A two-helix minibinder on the helical face of YbaB

The binder in this account covers a mostly helical surface of its target, the DNA-binding protein YbaB from Pseudonocardiaceae. Two stretches of target helix offer a greasy strip with a tryptophan near its middle, charged residues line the edges, and an acidic, partly aromatic tail lies alongside. Structures and effects on binding alike come from computation, not from the bench, so every gain or loss below is a prediction.

Target sequence: MNGDVLDPDAARERLAAWRERAEQVAANTQAMSERINEVKVSASDPQGLAEVTVDSTGSLVDLRLTDEIKRKAPAVVARAVMTALGLARNQAADRSQEIVTDTLGADSAAGREIAQRLGDRLRSGPAAEEPATPARRPPDDDEDYDVTSDFRS
Starting binder, 65 residues: MSRSRSSRKSSLYLDFFDAILRDLFRQFRKENPDDIPRREAREILREIRARAVKKLEKEEKRRRR

Backbone model:
């Protein structure tokens, strides 16, 4: 009868195999994060007034204006910048989501969650820090909650 | 003086990392419901996370130099 779930050798072997899988997932996630962190995209408005460059967080990291702005009202130029920013953020979101899917696969629930959060953040612009959330979702299990760890060295 | 918000990128990456590790632990529990030491599995994940945090901190330091 092989129903002894407390067999130390079998438990150790399964834990060791799981450790190898966890290390591989960590390495893949590290590589994914580095690829996302390197994303920078530039986009121009359709009138060619502004070219905006954003990083993977949606932050504006470069802005260039052309001589064409000299013939435009300031409000038109302002709109062109915002249009270019939106276009750049959409492109950054698309590239970031592709990286997540390539790394985690289309079947990954965590991957879909991450890709959706990236898209929401980049396309709508980040909130200036979320307000303190009044209610936290309780974890399903205290043990799962411990994995996220409050541990600090 | 409070610290600037320069590490927001780091916080988002760690949130992704935590979601992935939590999912991995949940799958492990489903596959091995009975006697695998959950405490040791959590320690492994904490170790993996701690290394990721250290790498991220070193990378941010290099970018600021």
């Amino acid at each position: 009868m092989n129903g002894d779930v407390l067999d130390p050798d079998a438990a150790r072997e399964r834990l060791a195999a799981w450790r190898e899988r966890a290390e591989q997932v960590a390495a893949n996630t590290q590589a994914m994060s580095e690829r996302i962190n390197e994303v920078k995209v530039s986009a121009s408005d359709p009138q060619g007034l502004a070219e905006v460059t954003v990083d993977s967080t949606g932050s504006l990291v470069d802005l260039r204006l052309t001589d064409e702005i000299k013939r435009k009202a300031p409000a038109v130029v302002a709109r062109a910048v915002m249009t270019a920013l939106g276009l750049a953020r959409n492109q950054a979101a698309d590239r970031s989501q592709e990286i997540v899917t390539d790394t985690l696969g289309a079947d990954s629930a965590a991957g879909r969650e991450i890709a959706q959060r990236l898209g929401d953040r980049l396309r709508s612009g980040p909130a200036a820090e979320e307000p303190a959330t009044p209610a936290r979702r309780p974890p399903d299990d205290d043990e799962d909650y411990d994995v996220t760890s409050d541990f600090r060295s | 003086m409070s610290r600037s918000r320069s590490s927001r990128k780091s916080s988002l990456y760690l949130d992704f990392f935590d979601a992935i590790l939590r999912d991995l632990f949940r799958q492990f529990r489903k596959e091995n419901p009975d006697d695998i030491p959950r405490r040791e599995a959590r320690e492994i994940l904490r170790e993996i996370r701690a290394r990721a945090v250290k790498k991220l901190e070193k990378e941010e330091k290099r970018r600021r130099r």

The binder is two helices joined by a short loop. On helix 1, Phe16, Phe17 and Ile20 faced the target's Ala26, Thr29, Leu104, Ile114 and Leu118, while Phe25 and Phe28 lay against the target's Trp18. On helix 2, Ile44, Leu45 and Ile48 covered the target's Leu15, Trp18, Arg19, Ala22 and Glu23. Salt bridges framed this core: binder Asp15 with target Arg117, Glu31 with Arg21, Glu47 with Arg19, and Arg51 with Glu23. Each step below altered one or two binder residues of the incumbent, the best design so far, which at first was this starting sequence.

The first step combined Tyr13→Ile and Ile48→Leu. Tyr13, on helix 1, rested on the target's Ser33; Ile48, on helix 2, covered Ala22 and Glu23. The pair was predicted to be neutral, and the incumbent stayed. Ile13 still met Ser33, and Leu48 kept both of its neighbors while adding Ala26. Swapping one greasy side chain for another of similar size at position 48 probably preserved the contact.

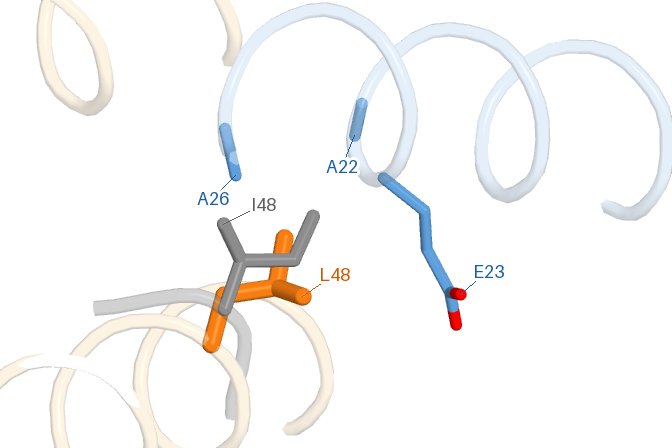
Ile48→Leu, with the old side chain in gray, the new one in orange and the target's Ala22, Glu23 and Ala26 in blue. These views use one predicted model apiece and draw its polar contacts as dashes; the text follows the consensus of the predictions, so the two can differ.

The next step paired Asp34→Arg in the loop with Glu59→Ala near the end of helix 2. Asp34 only grazed the target's Val5, and Glu59 sat near target Glu34, a like charge. The two changes together were predicted to be harmless, without improving on the incumbent. Arg34 also just grazed Val5, Ala59 had no lasting contact, and the binder shifted a little. Both sites seem too peripheral to matter much.

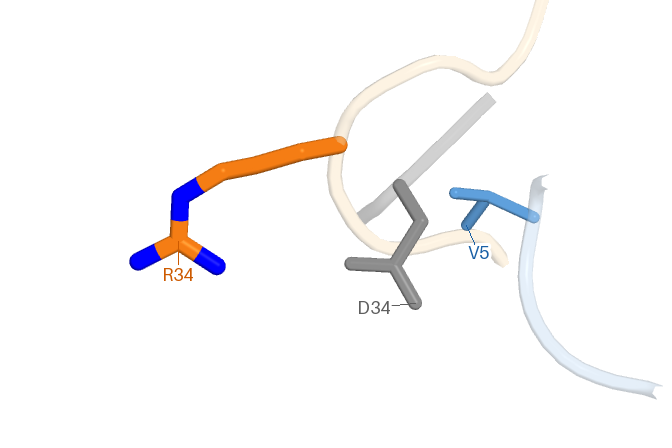
Asp34→Arg beside the target's Val5.

Asp18→Leu and Phe28→Tyr came next, both on helix 1. Asp18 made slight contact with the target's Thr148, while Phe28 lay flat against Trp18. Predicted affinity was lower, and the incumbent was kept. Tyr28 held on to Trp18 and also reached Leu15, whereas Leu18 merely brushed Val147. A greasy leucine with so little to cover is a plausible liability, but this pair alone cannot say which change did the harm.

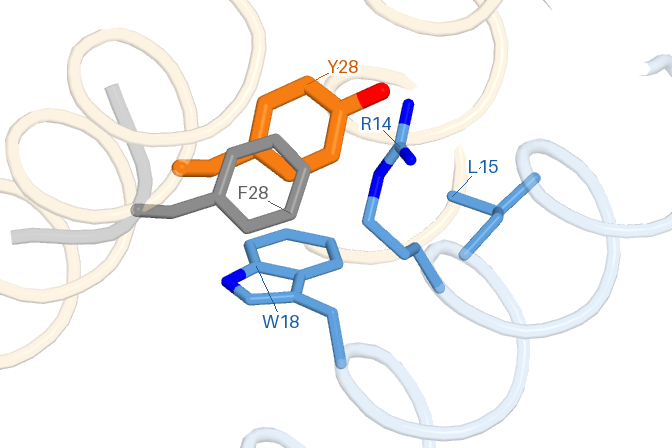
Phe28→Tyr near the target's Arg14, Leu15 and Trp18.

Two core isoleucines were then replaced by aromatics: Ile20→Tyr and Ile44→Phe. Ile20 filled a space between the target's Thr29, Leu104 and Ile114; Ile44 sat on Leu15, Trp18 and Arg19. Together the changes were predicted to be strongly deleterious, and neither was kept. Tyr20 met Val25 and Leu104 but lost Thr29 and Ile114. Phe44 slid toward Ala22 and Glu23, the binder shifted, and Glu47 lost its salt bridge with target Arg19. The larger rings probably did not fit where the isoleucines had.

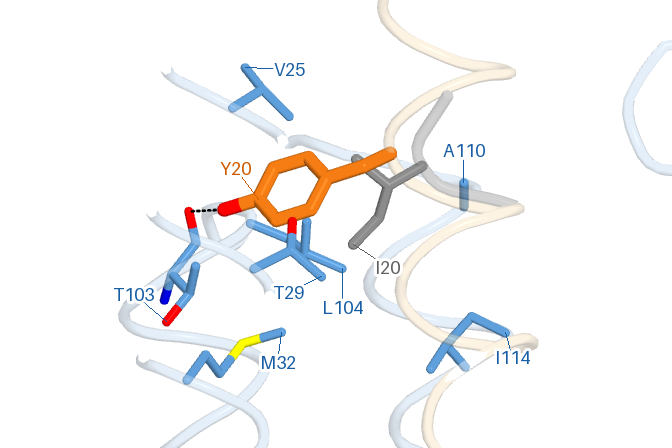
Ile20→Tyr among target residues including Val25, Thr29, Leu104 and Ile114.

Loop position 34 returned alone, as Asp34→Met. The aspartate there had only a passing touch with the target's Val5. This change was predicted to be neutral, so the incumbent stood. Met34 settled on the target's Leu6, a sensible greasy pairing, yet one contact at the rim apparently added little.

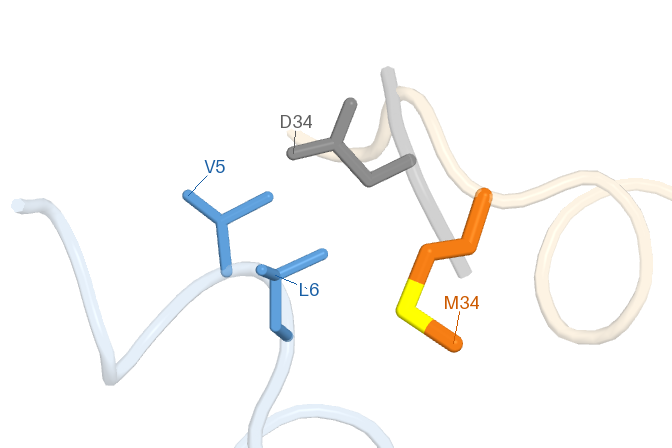
Asp34→Met near the target's Val5 and Leu6.

The following step put charge on helix 2 with Ile44→Asp and Ile48→Lys. As before, Ile44 covered Leu15, Trp18 and Arg19 of the target, and Ile48 covered Ala22 and Glu23. Predicted affinity was far lower, and the incumbent remained. Asp44 kept only Trp18. Lys48 stayed over Ala22 and Glu23 and even formed a salt bridge with Glu23, while Glu47 lost its own with target Arg19. Charged groups placed against a largely greasy surface likely cost more than the new salt bridge returned.

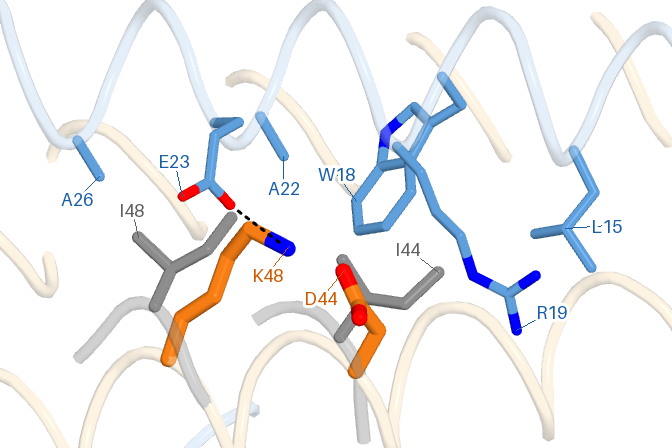
Ile44→Asp and Ile48→Lys, with target residues including Leu15, Trp18, Arg19, Ala22 and Glu23.

The same two positions were changed again, this time to Ile44→Tyr and Ile48→Asp. The residues being replaced had the same target neighbors: Leu15, Trp18 and Arg19 for one, Ala22 and Glu23 for the other. The combination was predicted to be very harmful and was dropped. The model could not place this version on the target with any certainty, so no new contacts can be read from it. An aspartate near the target's Glu23 would add like charge, which may be part of the problem.

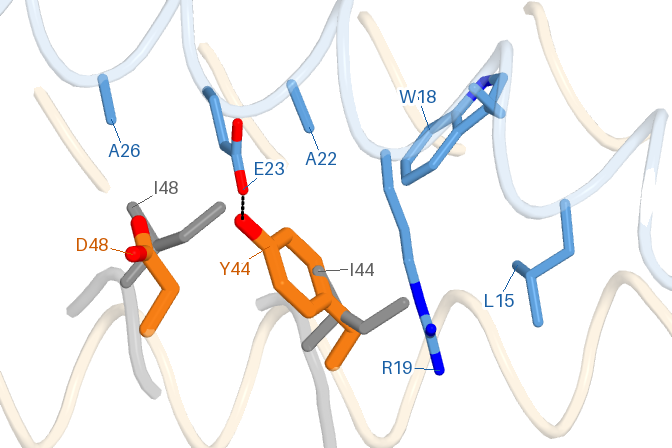
Ile44→Tyr and Ile48→Asp, with target residues including Leu15, Trp18, Arg19, Ala22 and Glu23.

Attention moved back to helix 1 with Ile20→His, joined by Asp35→Leu in the loop. Ile20 bridged the target's Thr29, Leu104 and Ile114, and Asp35 had a faint contact with Val5. Predicted affinity fell, and the incumbent was retained. His20 touched Val25 and Leu104 only, Leu35 found no lasting partner, and Phe16 turned from Leu118 toward Thr29, Met32 and Leu104. A polar ring is probably a poor filler for a greasy pocket, though the loop change could have contributed.

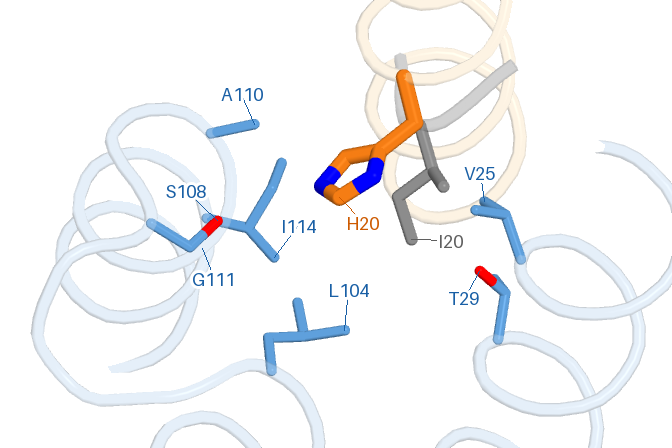
Ile20→His among target residues including Val25, Thr29, Leu104 and Ile114.

Arg22→Gln was tried by itself. This helix 1 arginine lightly touched the target's Val147, in the tail. The change was predicted to be harmless, but it brought no gain and was not adopted. Gln22 made similarly light contact with Asp144, Tyr145 and Thr148. With so loose a hold before and after, little was likely at stake.

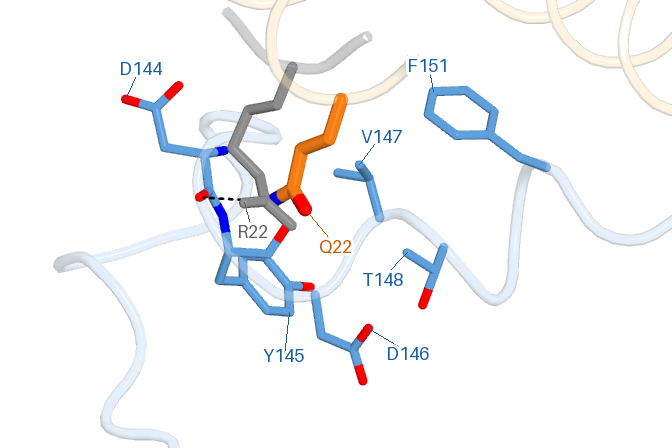
Arg22→Gln near target tail residues including Asp144, Tyr145, Val147 and Thr148.

Arg5→Gln and Phe25→Leu followed. Arg5, near the start of helix 1, had no stable target contact in this model, while Phe25 was one of the rings against Trp18. The pair was predicted to be neutral, and the incumbent did not change. Gln5 was as free as the arginine had been, and Leu25 made only weak contact with Trp18. The binder's other residues around that tryptophan may have made up for the missing ring.

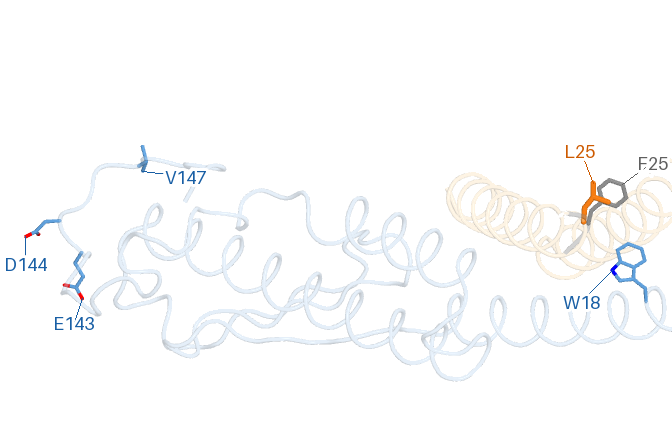
Phe25→Leu near the target's Trp18, Glu143, Asp144 and Val147.

Next came Ala41→Val with Ile44→Leu, neighbors on helix 2. Ala41 sat close against Trp18 of the target, and Ile44 spanned Leu15, Trp18 and Arg19. Predicted affinity was lower, so both were set aside. Val41 still met Trp18, but Leu44 no longer reached Leu15, and the binder shifted. Even a greasy residue of equal size seems not to have reproduced the isoleucine's fit, although the bulkier valine might also have pushed the helix.

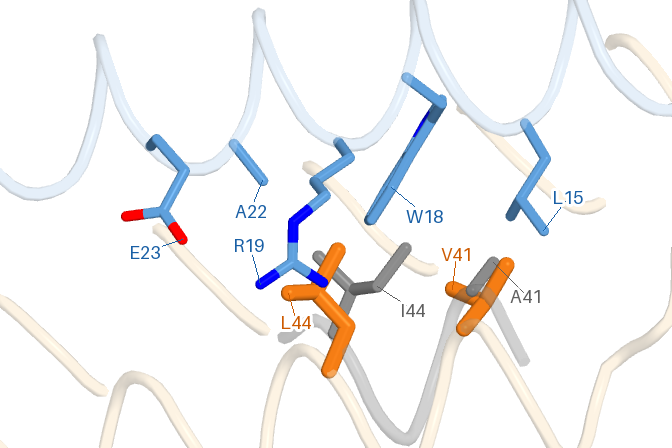
Ile44→Leu and Ala41→Val, with target residues including Leu15, Trp18 and Arg19.

Leu24→Asn on helix 1 was coupled with Arg42→Phe on helix 2. Leu24 covered the target's Ala22; Arg42 had no steady partner. The two were predicted to be neutral together, leaving the incumbent in place. Asn24 formed a hydrogen bond with Trp18, Phe42 stayed without a partner, and the binder shifted. The new hydrogen bond may have offset the lost greasy contact.

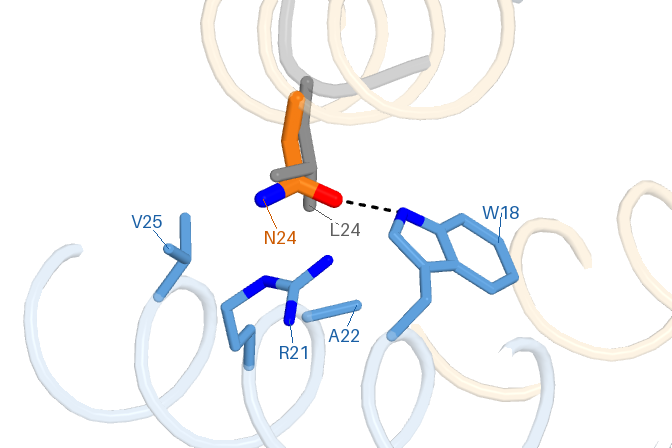
Leu24→Asn near the target's Trp18, Arg21, Ala22 and Val25.

Position 22 was revisited with Arg22→Asn, alongside Arg38→Asn at the start of helix 2. Arg22 had its light touch on Val147, and Arg38 touched nothing for long. This pair, too, was predicted to be harmless but no better than the incumbent. Asn22 lay against Val147, and its side chain hydrogen-bonded to the backbone of Thr148; Asn38 remained free. One polar contact at the tail seems to have been worth little overall.

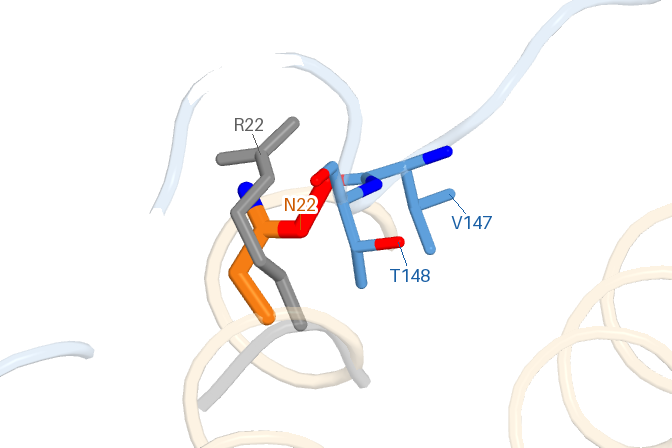
Arg22→Asn near the target's Val147 and Thr148.

Asp18→Leu was then tested without a partner. The aspartate's contact with the target's Thr148 was slight. The change was predicted to be deleterious, and the incumbent kept its aspartate. Leu18 had no steady contact at all, even though Tyr13 and Ile20 each gained a neighbor. An unpartnered greasy side chain again fits the result, and this time no second change clouds it.

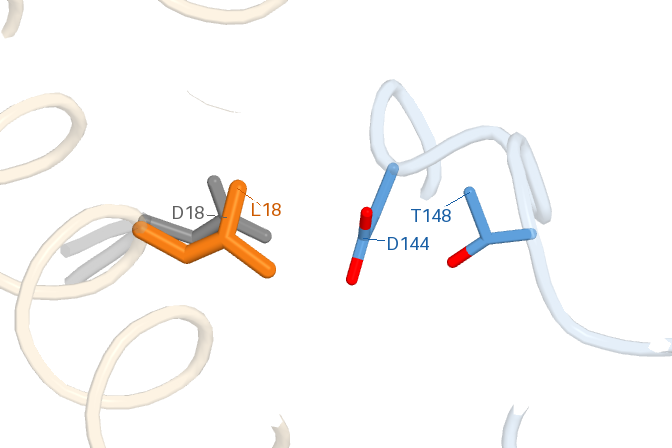
Asp18→Leu near the target's Asp144 and Thr148.

Ala52→Val, on helix 2, was also made alone. Ala52 had no stable contact with the target. Predicted affinity was higher, and the change was carried forward, giving a new incumbent. Val52 did not settle on the target either, but the binder shifted: Tyr13 reached Thr29, Arg22 formed a salt bridge with target Glu113, and the backbone of Ala41 hydrogen-bonded to Trp18, while Ile44 lost Leu15. The benefit must be indirect, and the contacts do not show exactly how it arose.

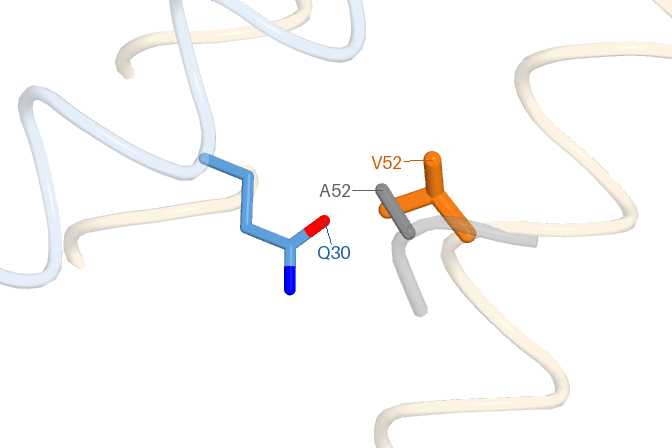
Ala52→Val near the target's Gln30.

With Val52 in place, the next step joined Ile20→Leu to Arg46→Tyr. Ile20 still touched Thr29, Leu104 and Ile114, and Arg46, on helix 2, lay against the target's Phe151. Together they were predicted to be harmful, and the incumbent held. Leu20 kept Leu104 and Ile114 but lost Thr29; Tyr46 remained on Phe151; the binder shifted. The altered branching of leucine may have spoiled the fit, but the tyrosine cannot be cleared.

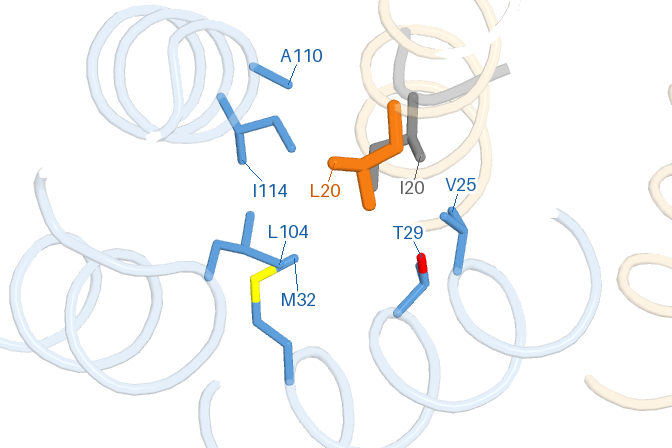
Ile20→Leu among target residues including Thr29, Leu104 and Ile114.

Two helix 1 residues facing the target's second helical stretch came next: Asp15→Glu and Ala19→Ile. In this incumbent Asp15 barely reached Arg117, and Ala19 had weak contact with Ala110 and Glu113. The pair was predicted to be beneficial, and both changes were carried forward. Glu15 formed salt bridges with target Arg117 and Arg121, and Ile19 covered Ala110, Glu113, Ile114 and Arg117. A longer acid and a larger greasy side chain plausibly filled out thin contacts, but their shares cannot be separated.

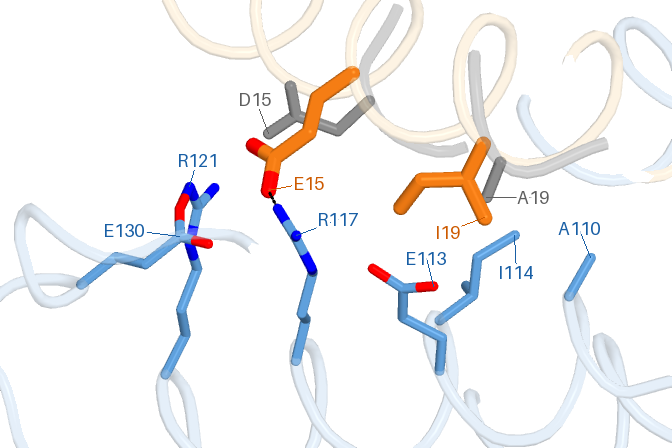
Ala19→Ile and Asp15→Glu, with target residues including Ala110, Glu113, Ile114, Arg117 and Arg121.

Lys9→Gln and Ser11→Ala were tried near the start of helix 1. Lys9 lay across the target's Asn37 and Thr57, and Ser11 had no firm contact. Predicted affinity rose again, and the two joined the incumbent. Gln9 kept Asn37 but gave up Thr57, Ala11 stayed free of the target, and Ile36 in the loop gained Arg14 and Leu15. The direct contacts do not account for the improvement, nor show which change produced it.

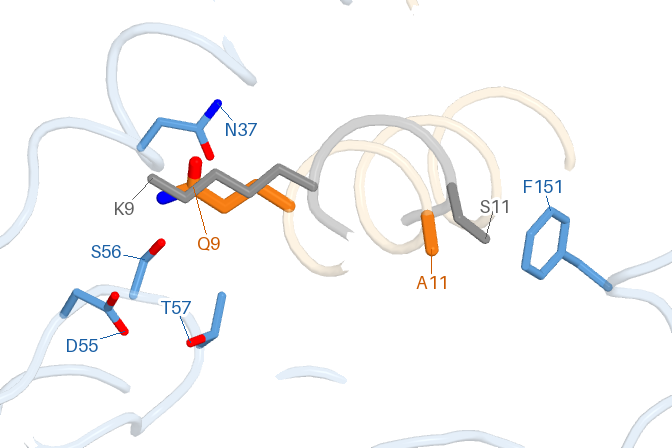
Lys9→Gln and Ser11→Ala, with target residues including Asn37 and Thr57.

Phe28→Tyr reappeared, now with Ile48→Arg. Phe28 was against Trp18, and Ile48 covered Ala22 and Glu23. The pair was predicted to be severely deleterious, and the incumbent was left as it was. Tyr28 still lay on Trp18, but Arg48 met only Ala26, and Ile36 lost Arg14 and Leu15. A charged side chain where a greasy one had been is the likelier cause, though the tyrosine came with it.

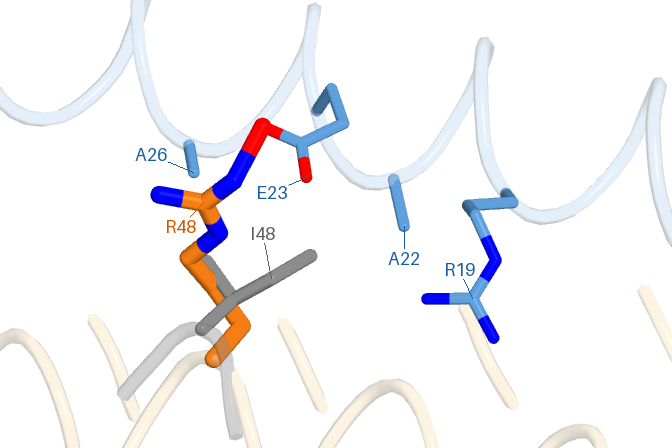
Ile48→Arg near the target's Arg19, Ala22, Glu23 and Ala26.

The best design overall therefore carried five changes from the start: Lys9→Gln, Ser11→Ala, Asp15→Glu, Ala19→Ile and Ala52→Val. Its predicted affinity was far higher than that of the starting design.

Final binder: MSRSRSSRQSALYLEFFDIILRDLFRQFRKENPDDIPRREAREILREIRARVVKKLEKEEKRRRR

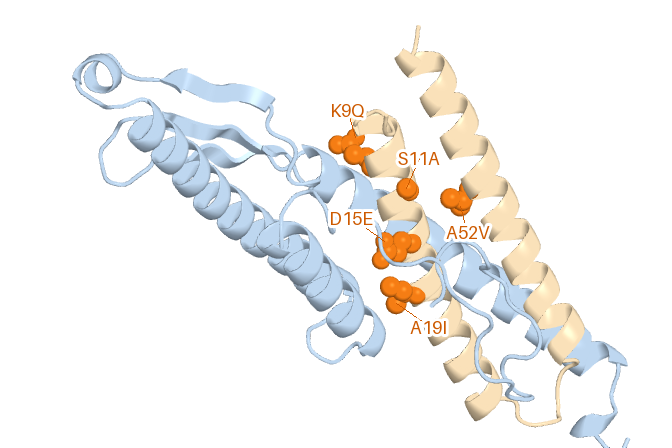
The whole final complex, with the target in pale blue, the binder in pale orange and the side chains that differ from the start as orange spheres.

What this target wants, as far as the predictions go, is a greasy core with charges matched around it. On helix 1, Phe16, Phe17, Ile19 and Ile20 face the target's Ala26, Thr29, Ala110, Ile114 and their neighbors. The predictions favor isoleucine at 20, since tyrosine, histidine and leucine all came with losses, though always beside a second change. Around the target's Trp18, greasy residues at 24, 25, 28, 41, 44 and 45 form the modelled contact. Position 25 appears tolerant of leucine and 24 of asparagine. Position 44 favors isoleucine, because four replacements all accompanied losses, again never alone. Position 48 seems to need a greasy side chain: leucine was tolerated, while designs with lysine, aspartate or arginine there fared far worse.

At the edges, acids suit the target's arginines: Glu15 with Arg117 and Arg121, Glu31 with Arg21, and Glu47 with Arg19. Basic residues suit its acids: Arg5 with Asp55, Arg29 with Asp142, Arg42 with Asp144, and Arg51 with Glu23. Of these, only 5, 15 and 42 were varied, so the rest is read from the model. Arg5 and Arg42 had no steady contact at the start, when replacing them, each alongside another change, made no difference.

The predictions advise against leucine at 18, the clearest single-change loss, and against charge in the core. Positions 22 and 34 tolerated what was tried and offer little leverage. Valine at 52 helped without a lasting contact of its own, a reminder that residues off the interface can still affect how a binder sits.